The starting design was a 75-residue minibinder of four helices, set against a GST N-terminal domain-containing protein from Marasmius oreades. All structures and binding effects were computed with a model rather than measured.

Target sequence: MITVYDLGPSKLPEHLGGSPYTRKVIFSLNYKKLPFKVSFLTFSEIERTAKSIGAPPTTTHPDGSPKYTVPFIQDSSTGKSISDSLLIAEYLDKAYPTTPKLVPEGTRVLQAVFADAVTAKVRYALTSAFIPKFLEWFSPEFLAEIEKRMGPPKLLSQEETKEVWAKGKKSFDELLSAYESAGVGKFVVGGDKPVFADLALAAMLSGVKIMFGDESEEWKDVSGWIGGRAGKVVEETLKYERV

Starting design: MRSVFDVFDDEELAGLAIDFLVEEAAKNGPGDKAIFFFSFLEGVDEEEYERYPGQMEWLERLLRFALEEELKRRR

In silico complex, binder last:
């Protein structure tokens, strides 16, 4: 039995957890048709839970000490605990070799670089658009208390937000030439089957859908990115969102 | 790599601060989307601080405020 550790509980449709990075693992498991369950954690429970099951740290804090993050899994059938979505995908390919491969031989570095670039593009370009949306979820009383104590939020102007959004679009659309020169559609290796990098792209872009809603102008705009490939890859991965 | 969550030297303290804010958001809105937002922010690097330092400094102060409130509740 594979247990996926995610932040939650989530009230999203299909009972997905809160972490966009864990979505890559859930998509991977569903693509490979491997049964699993989700164990939900709060943010303060991540480190002690990872340590208790032997899931390794994924990076370091600025002082060099180990840092623990979601996703991580425990596979009771092998006795292994694995952290990091790409390392988990590689583990699944090796432990379950009869399932469709996520990281074909010779592609590991390319997929890691692509997935990291997609994550950076979403964070850098779109984070400021998410902050005003996040603040809407606090009560007016709580926001007033925060402003009294520490001053008003330093948000980007409407014009600066438009500029950041436009840079995000441009940053993703710069990927288009690589897709076109390779002669491929929605999946980076071509054909009708995704690899890990495609699932990573879909997981990150679905964040716009989650934050703004399926019918939002923001999601409609993003779905047209990369010559329409952004919308197609997210649409294709909808069937991998079930837990 | 540095994130806004490294404002504390203790990962568990950062987690308590975030858990407090998620709980506050859940009182009036979709707390699960707040979990998504904070998960997304975890990898924000130093170059993003340089581009929009005001937002990141404000988020750091918000996390410090949240931890103070959470520790008061635990007394």
């Amino acid at each position: 039995m594979i247990t996926v550790y995610d932040l939650g509980p989530s009230k999203l449709p299909e009972h997905l957890g809160g972490s966009p990075y864990t979505r890559k693992v859930i998509f991977s498991l569903n693509y490979k048709k491997l049964p699993f369950k989700v164990s939900f954690l709060t943010f303060s429970e991540i480190e002690r839970t990872a340590k208790s099951i032997g899931a390794p740290p994924t990076t370091t804090h600025p002082d060099g000490s180990p840092k623990y993050t979601v996703p991580f899994i425990q596979d009771s059938s092998t006795g292994k605990s694995i952290s990091d979505s790409l390392l988990i995908a590689e583990y699944l390919d090796k432990a379950y070799p009869t399932t469709p491969k996520l990281v074909p031989e010779g592609t590991r570095v390319l997929q890691a670089v692509f997935a990291d670039a997609v994550t950076a593009k979403v964070r850098y370009a779109l984070t400021s658009a998410f902050i005003p949306k996040f603040l809407e979820w606090f009560s007016p009383e709580f926001l007033a208390e925060i402003e009294k104590r520490m001053g008003p939020p330093k948000l980007l102007s409407q014009e600066e937000t438009k500029e950041v959004w436009a840079k995000g679009k441009k940053s993703f659309d710069e990927l288009l030439s690589a897709y076109e020169s390779a002669g491929v559609g929605k999946f980076v290796v071509g054909g009708d089957k995704p690899v890990f990098a495609d699932l990573a792209l879909a997981a990150m872009l679905s964040g716009v859908k989650i934050m703004f809603g399926d019918e939002s102008e923001e999601w409609k705009d993003v779905s047209g990115w990369i010559g329409g490939r952004a919308g197609k890859v997210v649409e294709e991965t909808l069937k991998y969102e079930r837990v | 790599m540095r994130s806004v969550f490294d404002v504390f030297d203790d990962e568990e303290l950062a987690g308590l601060a975030i858990d407090f804010l998620v709980e506050e958001a859940a009182k009036n809105g979709p707390g699960d989307k707040a979990i998504f937002f904070f998960s997304f922010l975890e990898g924000v690097d130093e170059e993003e601080y340089e581009r929009y330092p005001g937002q990141m400094e404000w988020l750091e102060r918000l996390l410090r405020f949240a931890l103070e409130e959470e520790l008061k509740r635990r007394r």

The binder's first helix lay across target Phe43, Phe138 and Phe142, with binder Asp19 hydrogen-bonded to target Thr42 and Ser44. The second helix placed its Phe36, Phe37 and Phe40 on a largely nonpolar surface that included target Pro20, Phe130 and Met211. The third touched target Tyr124, while the fourth rested its Trp58 and Phe65 around target Ile146. Each candidate introduced substitutions into the current lead, initially this design.

## Candidate 1

With histidine in place of Tyr52 and glutamate in place of Arg61, the binder ranked better and became the current lead. The smaller loop residue at 52 kept target Leu156 but lost Val164. Position 61 still touched target Met150. Its reversed charge may have suited the neighbouring target Arg149, although neither substitution was tested alone.

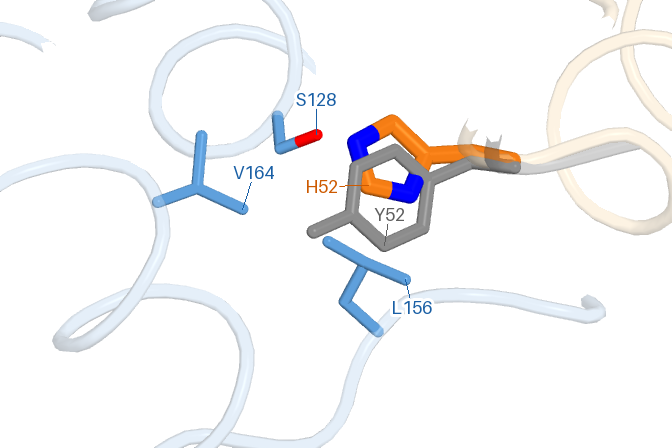
Histidine (orange) in place of Tyr52 (gray), with target Ser128, Leu156 and Val164 in blue. In every panel, a dashed line is a polar contact in that particular model; the text counts only contacts that most of the models share.

## Candidate 2

Aspartate in place of Glu24 and valine in place of Glu61 were predicted to weaken binding. Position 24 still met target Phe138 and Phe142, and position 61 target Met150, so these contacts explained little. Both new residues favor helices less than glutamate does, a possible cost at two helical sites.

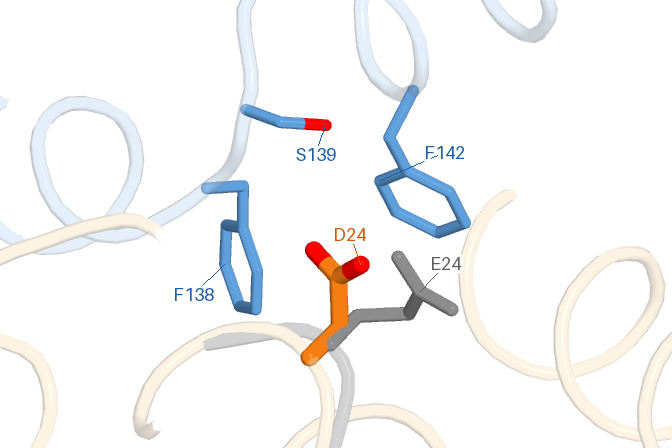
Aspartate in place of Glu24, beside target Phe138, Ser139 and Phe142.

## Candidate 3

With glutamine in place of Glu11 and leucine in place of Phe38, the modelled interface improved, and both were carried forward. Binder Glu11 had sat near the like charge of target Glu47. The neutral amide rested against that residue, kept target His61 and hydrogen-bonded to the backbone of target Tyr68. Leucine preserved contact with target Phe43 and Phe134. Relief of repulsion was a plausible cause, though not an isolated one.

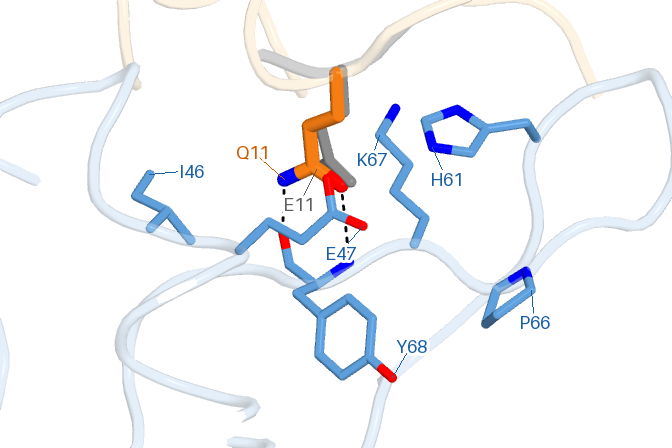
Glutamine in place of Glu11, near target Glu47, His61 and Tyr68.

## Candidate 4

Phenylalanine in place of Arg51 and serine in place of Arg75 left predicted binding essentially unchanged and were not kept. Binder Arg51 had leaned on target Tyr124, whereas the ring only grazed target Thr127 and Ile131. Position 75 had no lasting contact in either form.

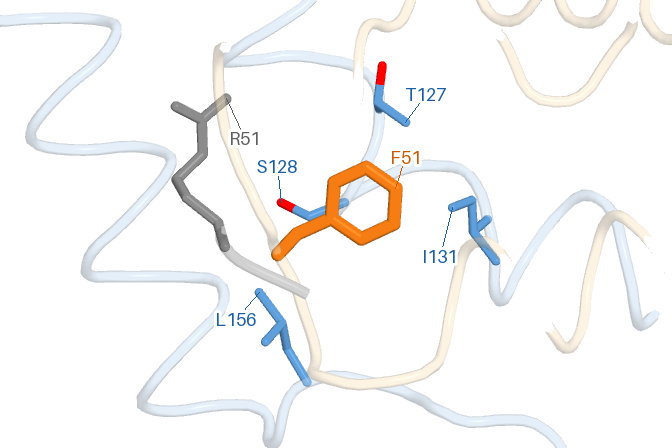
Phenylalanine in place of Arg51, with the old binder overlaid on the new pose near target Thr127 and Ile131.

## Candidate 5

Asparagine in place of Ser3, serine in place of Asp10 and alanine in place of Ile18 were together predicted to strengthen binding, giving a new current lead. Serine removed another negative charge near target Glu47. Alanine still touched target Phe43, which binder Val22 now also reached, while position 3 stayed marginal. Either reduced repulsion or altered packing could have contributed.

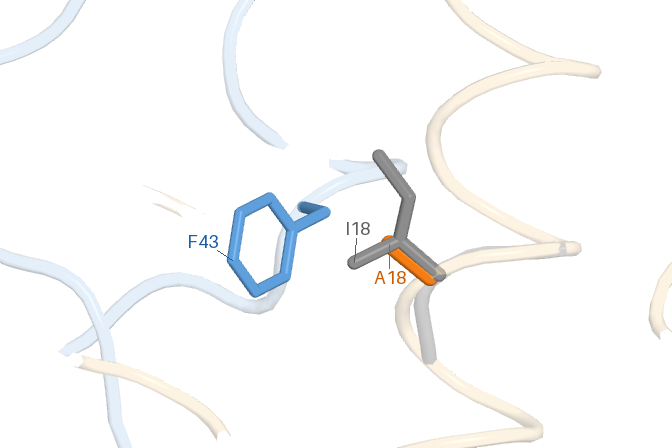
Alanine in place of Ile18, against target Phe43.

## Candidate 6

With lysine in place of both Gln11 and Phe36, the modelled interface deteriorated sharply. Position 11 lost its hydrogen bond to target Tyr68. At 36, the ring had covered target Ser19, Pro20, Gly207 and Ile210. Lysine retained some packing and bonded to the backbone of target Gly17 and Gly18, but brought positive charge near target Arg23. The damage could have arisen at either site.

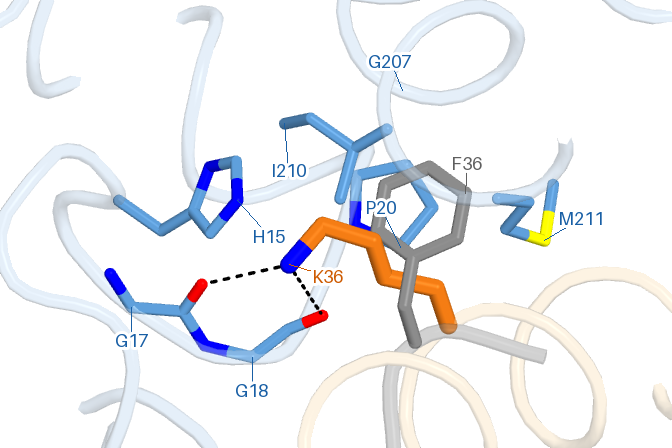
Lysine in place of Phe36, among target Gly17, Gly18, Pro20 and Ile210.

## Candidate 7

Glutamate in place of Asn3 and glutamine in place of Glu68 ranked worse. Position 3 gained a salt bridge to target Lys67, while position 68 gave up one to target Arg149. The bridge from the fourth helix may have been worth more than one from a presumably mobile terminus.

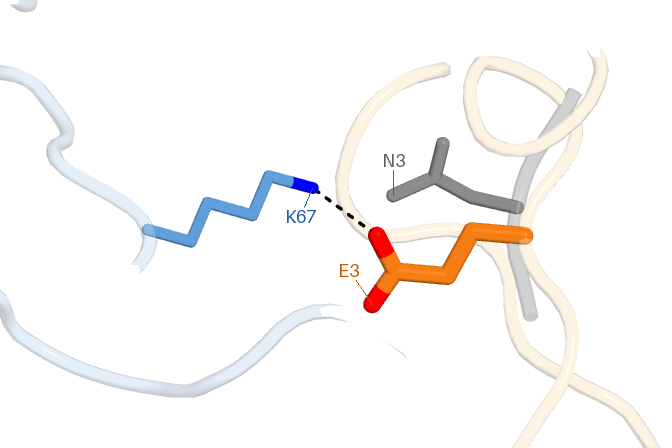
Glutamate in place of Asn3, beside target Lys67.

## Candidate 8

Proline in place of Lys33, with aspartate in place of both Arg51 and Glu61, ranked about level with the current lead, which stayed. Proline kept target Trp137 and met Met211, but lost the hydrogen bond to the backbone of target Ile210. The aspartates maintained contact with target Tyr124 and Met150. New hydrogen bonds elsewhere may have offset the loss.

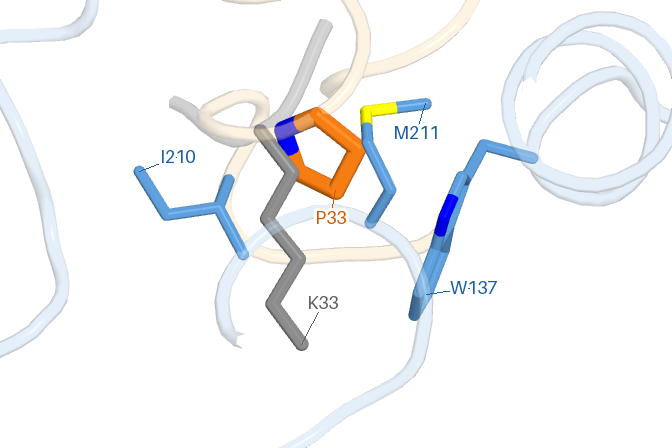
Proline in place of Lys33, near target Trp137, Ile210 and Met211.

## Candidate 9

Tyrosine in place of Asp19, isoleucine in place of Pro30 and tyrosine in place of Leu59 were predicted to diminish binding greatly. The aspartate had bonded to the side chains of target Thr42 and Ser44 and the backbone of Phe43 and Ser44, as suits a carboxylate at the start of a helix. Tyrosine merely touched target Thr42. Because the other two positions kept their partners, the lost network was the likeliest cause.

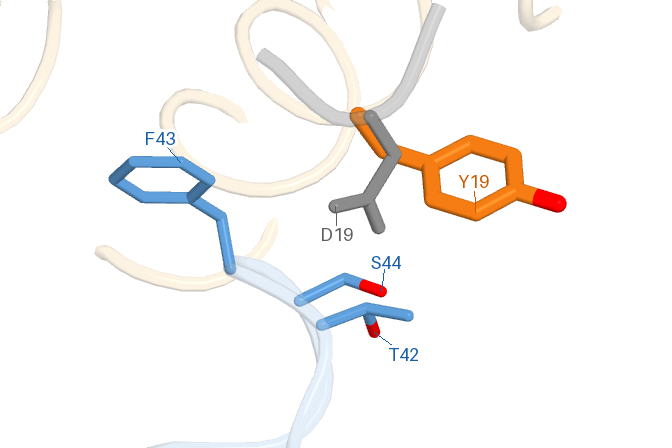
Tyrosine in place of Asp19, beside target Thr42, Phe43 and Ser44.

## Candidate 10

Tryptophan in place of Phe36 and leucine in place of His52 made no clear difference to the ranking and were set aside. The larger ring kept target Pro20, Gly207 and Ile210 and added Phe130 and Met211, though the backbone bond to target Gly18 disappeared. Leucine still met target Leu156. The site around position 36 apparently had room for more bulk.

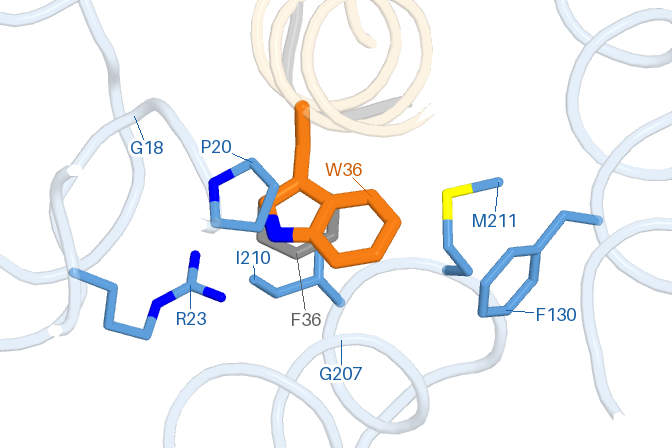
Tryptophan in place of Phe36, among target Pro20, Phe130, Ile210 and Met211.

## Candidate 11

With aspartate in place of Glu24 and isoleucine in place of Leu62, the modelled interaction got weaker. The shorter acid exchanged contact with target Phe142 for a bond to the backbone of target Ser139. Isoleucine kept target Ile146 and added Phe142. These gains may not have repaid the use of two residues less suited to helices.

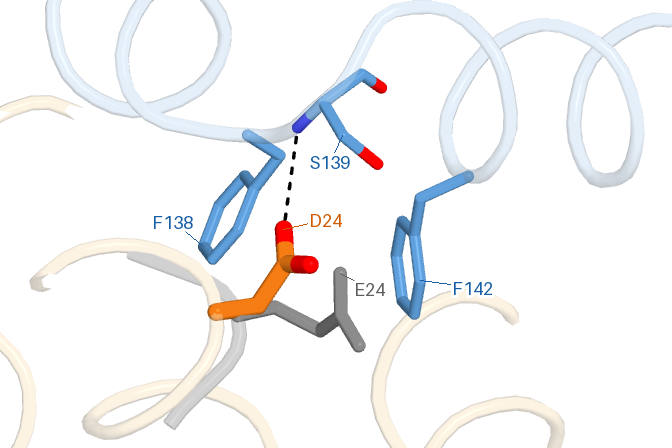
Aspartate in place of Glu24, near target Phe138, Ser139 and Phe142.

## Candidate 12

Arginine in place of Phe36 and leucine in place of Glu42 were predicted to weaken binding. Arginine bonded to the backbone of target Gly17, but lost the ring's contacts with target Pro20 and Gly207 and approached the positive Arg23. Leucine settled more closely on target Phe43. Lost packing and repulsion may have contributed, but so may the removal of the acid at 42.

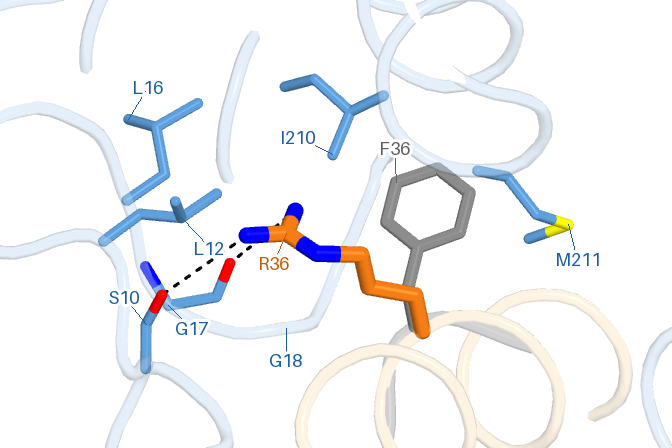
Arginine in place of Phe36, beside target Gly17, Gly18 and Ile210.

## Candidate 13

The candidate with isoleucine in place of Leu21 and aspartate in place of Glu24 ranked worse. Position 21 lost target Phe142, and position 24 lost target Phe138 while gaining hydrogen bonds to Ser139. All three candidates containing binder Asp24 had now fallen behind, which suggested a preference for glutamate, although the substitution never appeared alone.

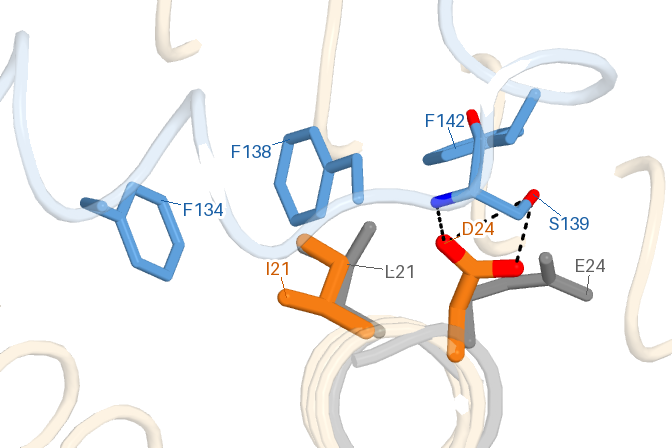
Aspartate in place of Glu24 and isoleucine in place of Leu21, near target Phe134, Phe138, Ser139 and Phe142.

## Candidate 14

With glutamate in place of Gly15 and glycine in place of Phe36, the modelled interaction became far weaker. Glutamate made fuller contact with target Phe43 and Ser44, but glycine only brushed target Gly18, Pro20 and Met211. Removing the ring probably left nonpolar surface uncovered and may have loosened the binder's second helix.

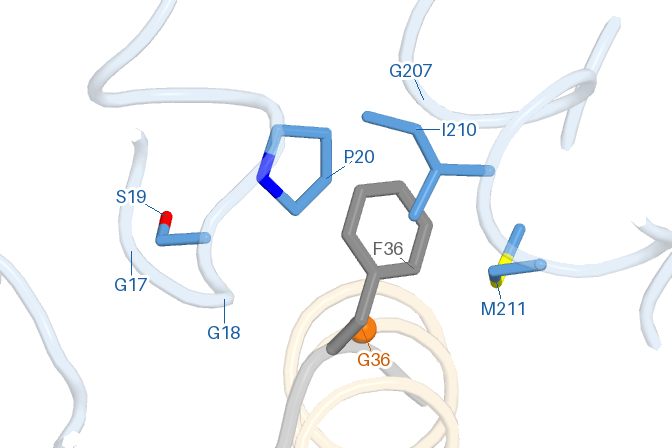
Glycine in place of Phe36, facing target Gly18, Pro20, Ile210 and Met211.

## Candidate 15

Valine in place of Leu62 and lysine in place of Phe65 were predicted to diminish binding. Valine kept target Ile146 and added Phe142. Lysine retained most of the ring's partners, but packing against target Arg149 gave way to a meeting of like charges, a plausible penalty.

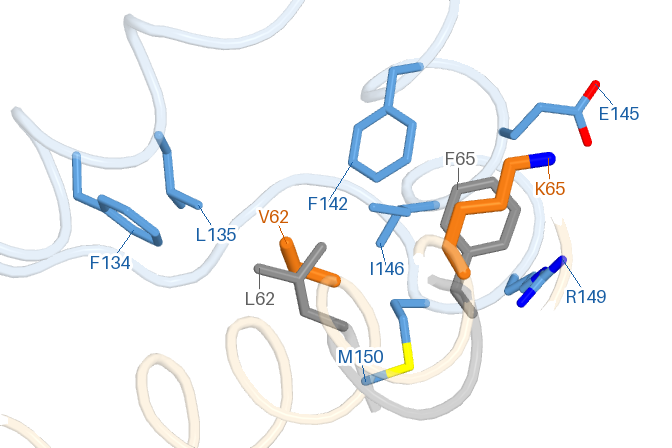
Lysine in place of Phe65 and valine in place of Leu62, near target Phe142, Ile146 and Arg149.

## Candidate 16

Asparagine in place of Val22 and arginine in place of Glu69 ranked far worse. Arginine turned a like-charge pairing with target Glu145 into a salt bridge, an apparent gain. Asparagine, however, lost valine's hold on target Phe43. That nonpolar contact may have mattered more, although the contacts did not fully explain so large a drop.

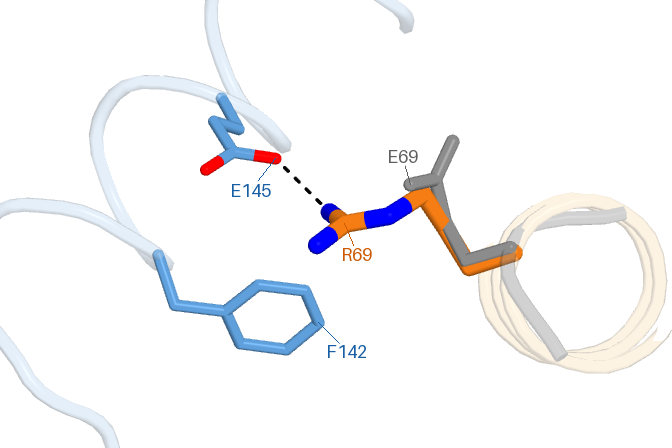
Arginine in place of Glu69, beside target Phe142 and Glu145.

## Candidate 17

With phenylalanine in place of Ala34 and methionine in place of Phe40, the modelled interface deteriorated. The new ring touched target Phe134, Trp137 and Phe138, while binder Leu21 lost both of those phenylalanines, suggesting crowding. Methionine found other neighbours but gave up target Thr127, Phe130 and Met204, and the backbone bond to target Tyr21 also vanished.

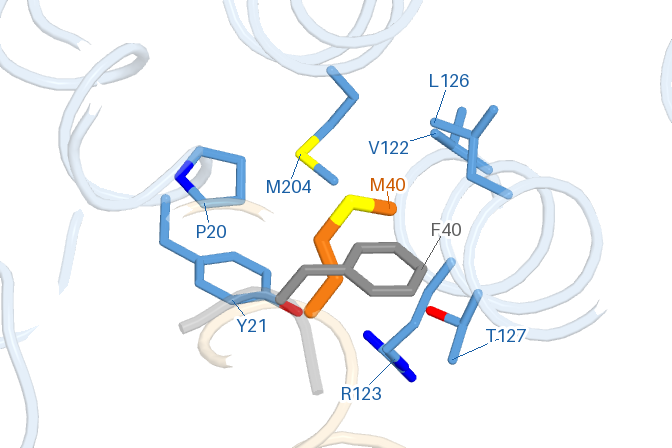
Methionine in place of Phe40, among target Pro20, Tyr21, Arg123 and Met204.

## Candidate 18

Arginine in place of Phe36 and aspartate in place of Arg51 left predicted binding about the same, and the current lead stood. Arginine again bonded to target Gly17 near Arg23, this time touching target Met211 as well as Ile210. Aspartate left target Tyr124 and scarcely reached Lys167. Positive charge at 36 was therefore not always costly, and the contacts did not settle why this pairing differed from candidate 12.

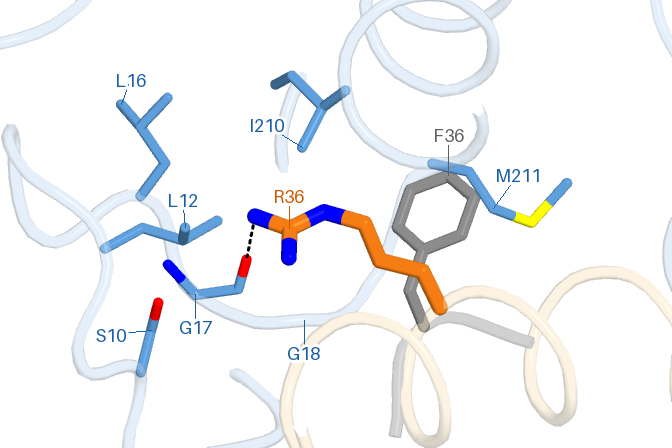
Arginine in place of Phe36, near target Gly17, Gly18, Ile210 and Met211.

## The resulting design

Candidate 5 was the best overall and ranked far better than the start, with a confidently predicted interface. It carried His52 and Glu61 from candidate 1, Gln11 and Leu38 from candidate 3, and its own Asn3, Ser10 and Ala18.

Final sequence: MRNVFDVFDSQELAGLAADFLVEEAAKNGPGDKAIFFLSFLEGVDEEEYERHPGQMEWLEELLRFALEEELKRRR

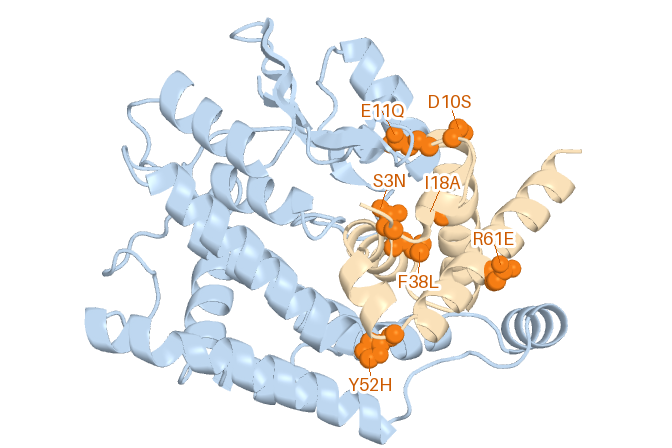
The final complex, with the target pale blue, the binder pale orange and the side chains that differ from the start as orange spheres.

Since substitutions always came in groups, the preferences at single positions remained inferences. Around the binder's first helix, the predictions favored neutral residues at 10 and 11 near target Glu47, a hydrogen-bonding aspartate at 19, nonpolar side chains at 21 and 22 against the target's phenylalanines, and glutamate over aspartate at 24.

In the second helix they favored a small residue at 34, phenylalanine at 40 and a large side chain at 36, most dependably an aromatic one, while leucine sufficed at 38. In the fourth they favored binder Phe65 and Glu68 beside target Arg149. Binder Phe37 and Trp58 made broad nonpolar contacts but were never varied, and positions 51 and 52 appeared tolerant.

The predictions argued against glycine at 36, lysine at 11, 36 or 65, and above all against sacrificing the hydrogen bonds at 19 or established nonpolar packing, even when a new contact or salt bridge came in exchange.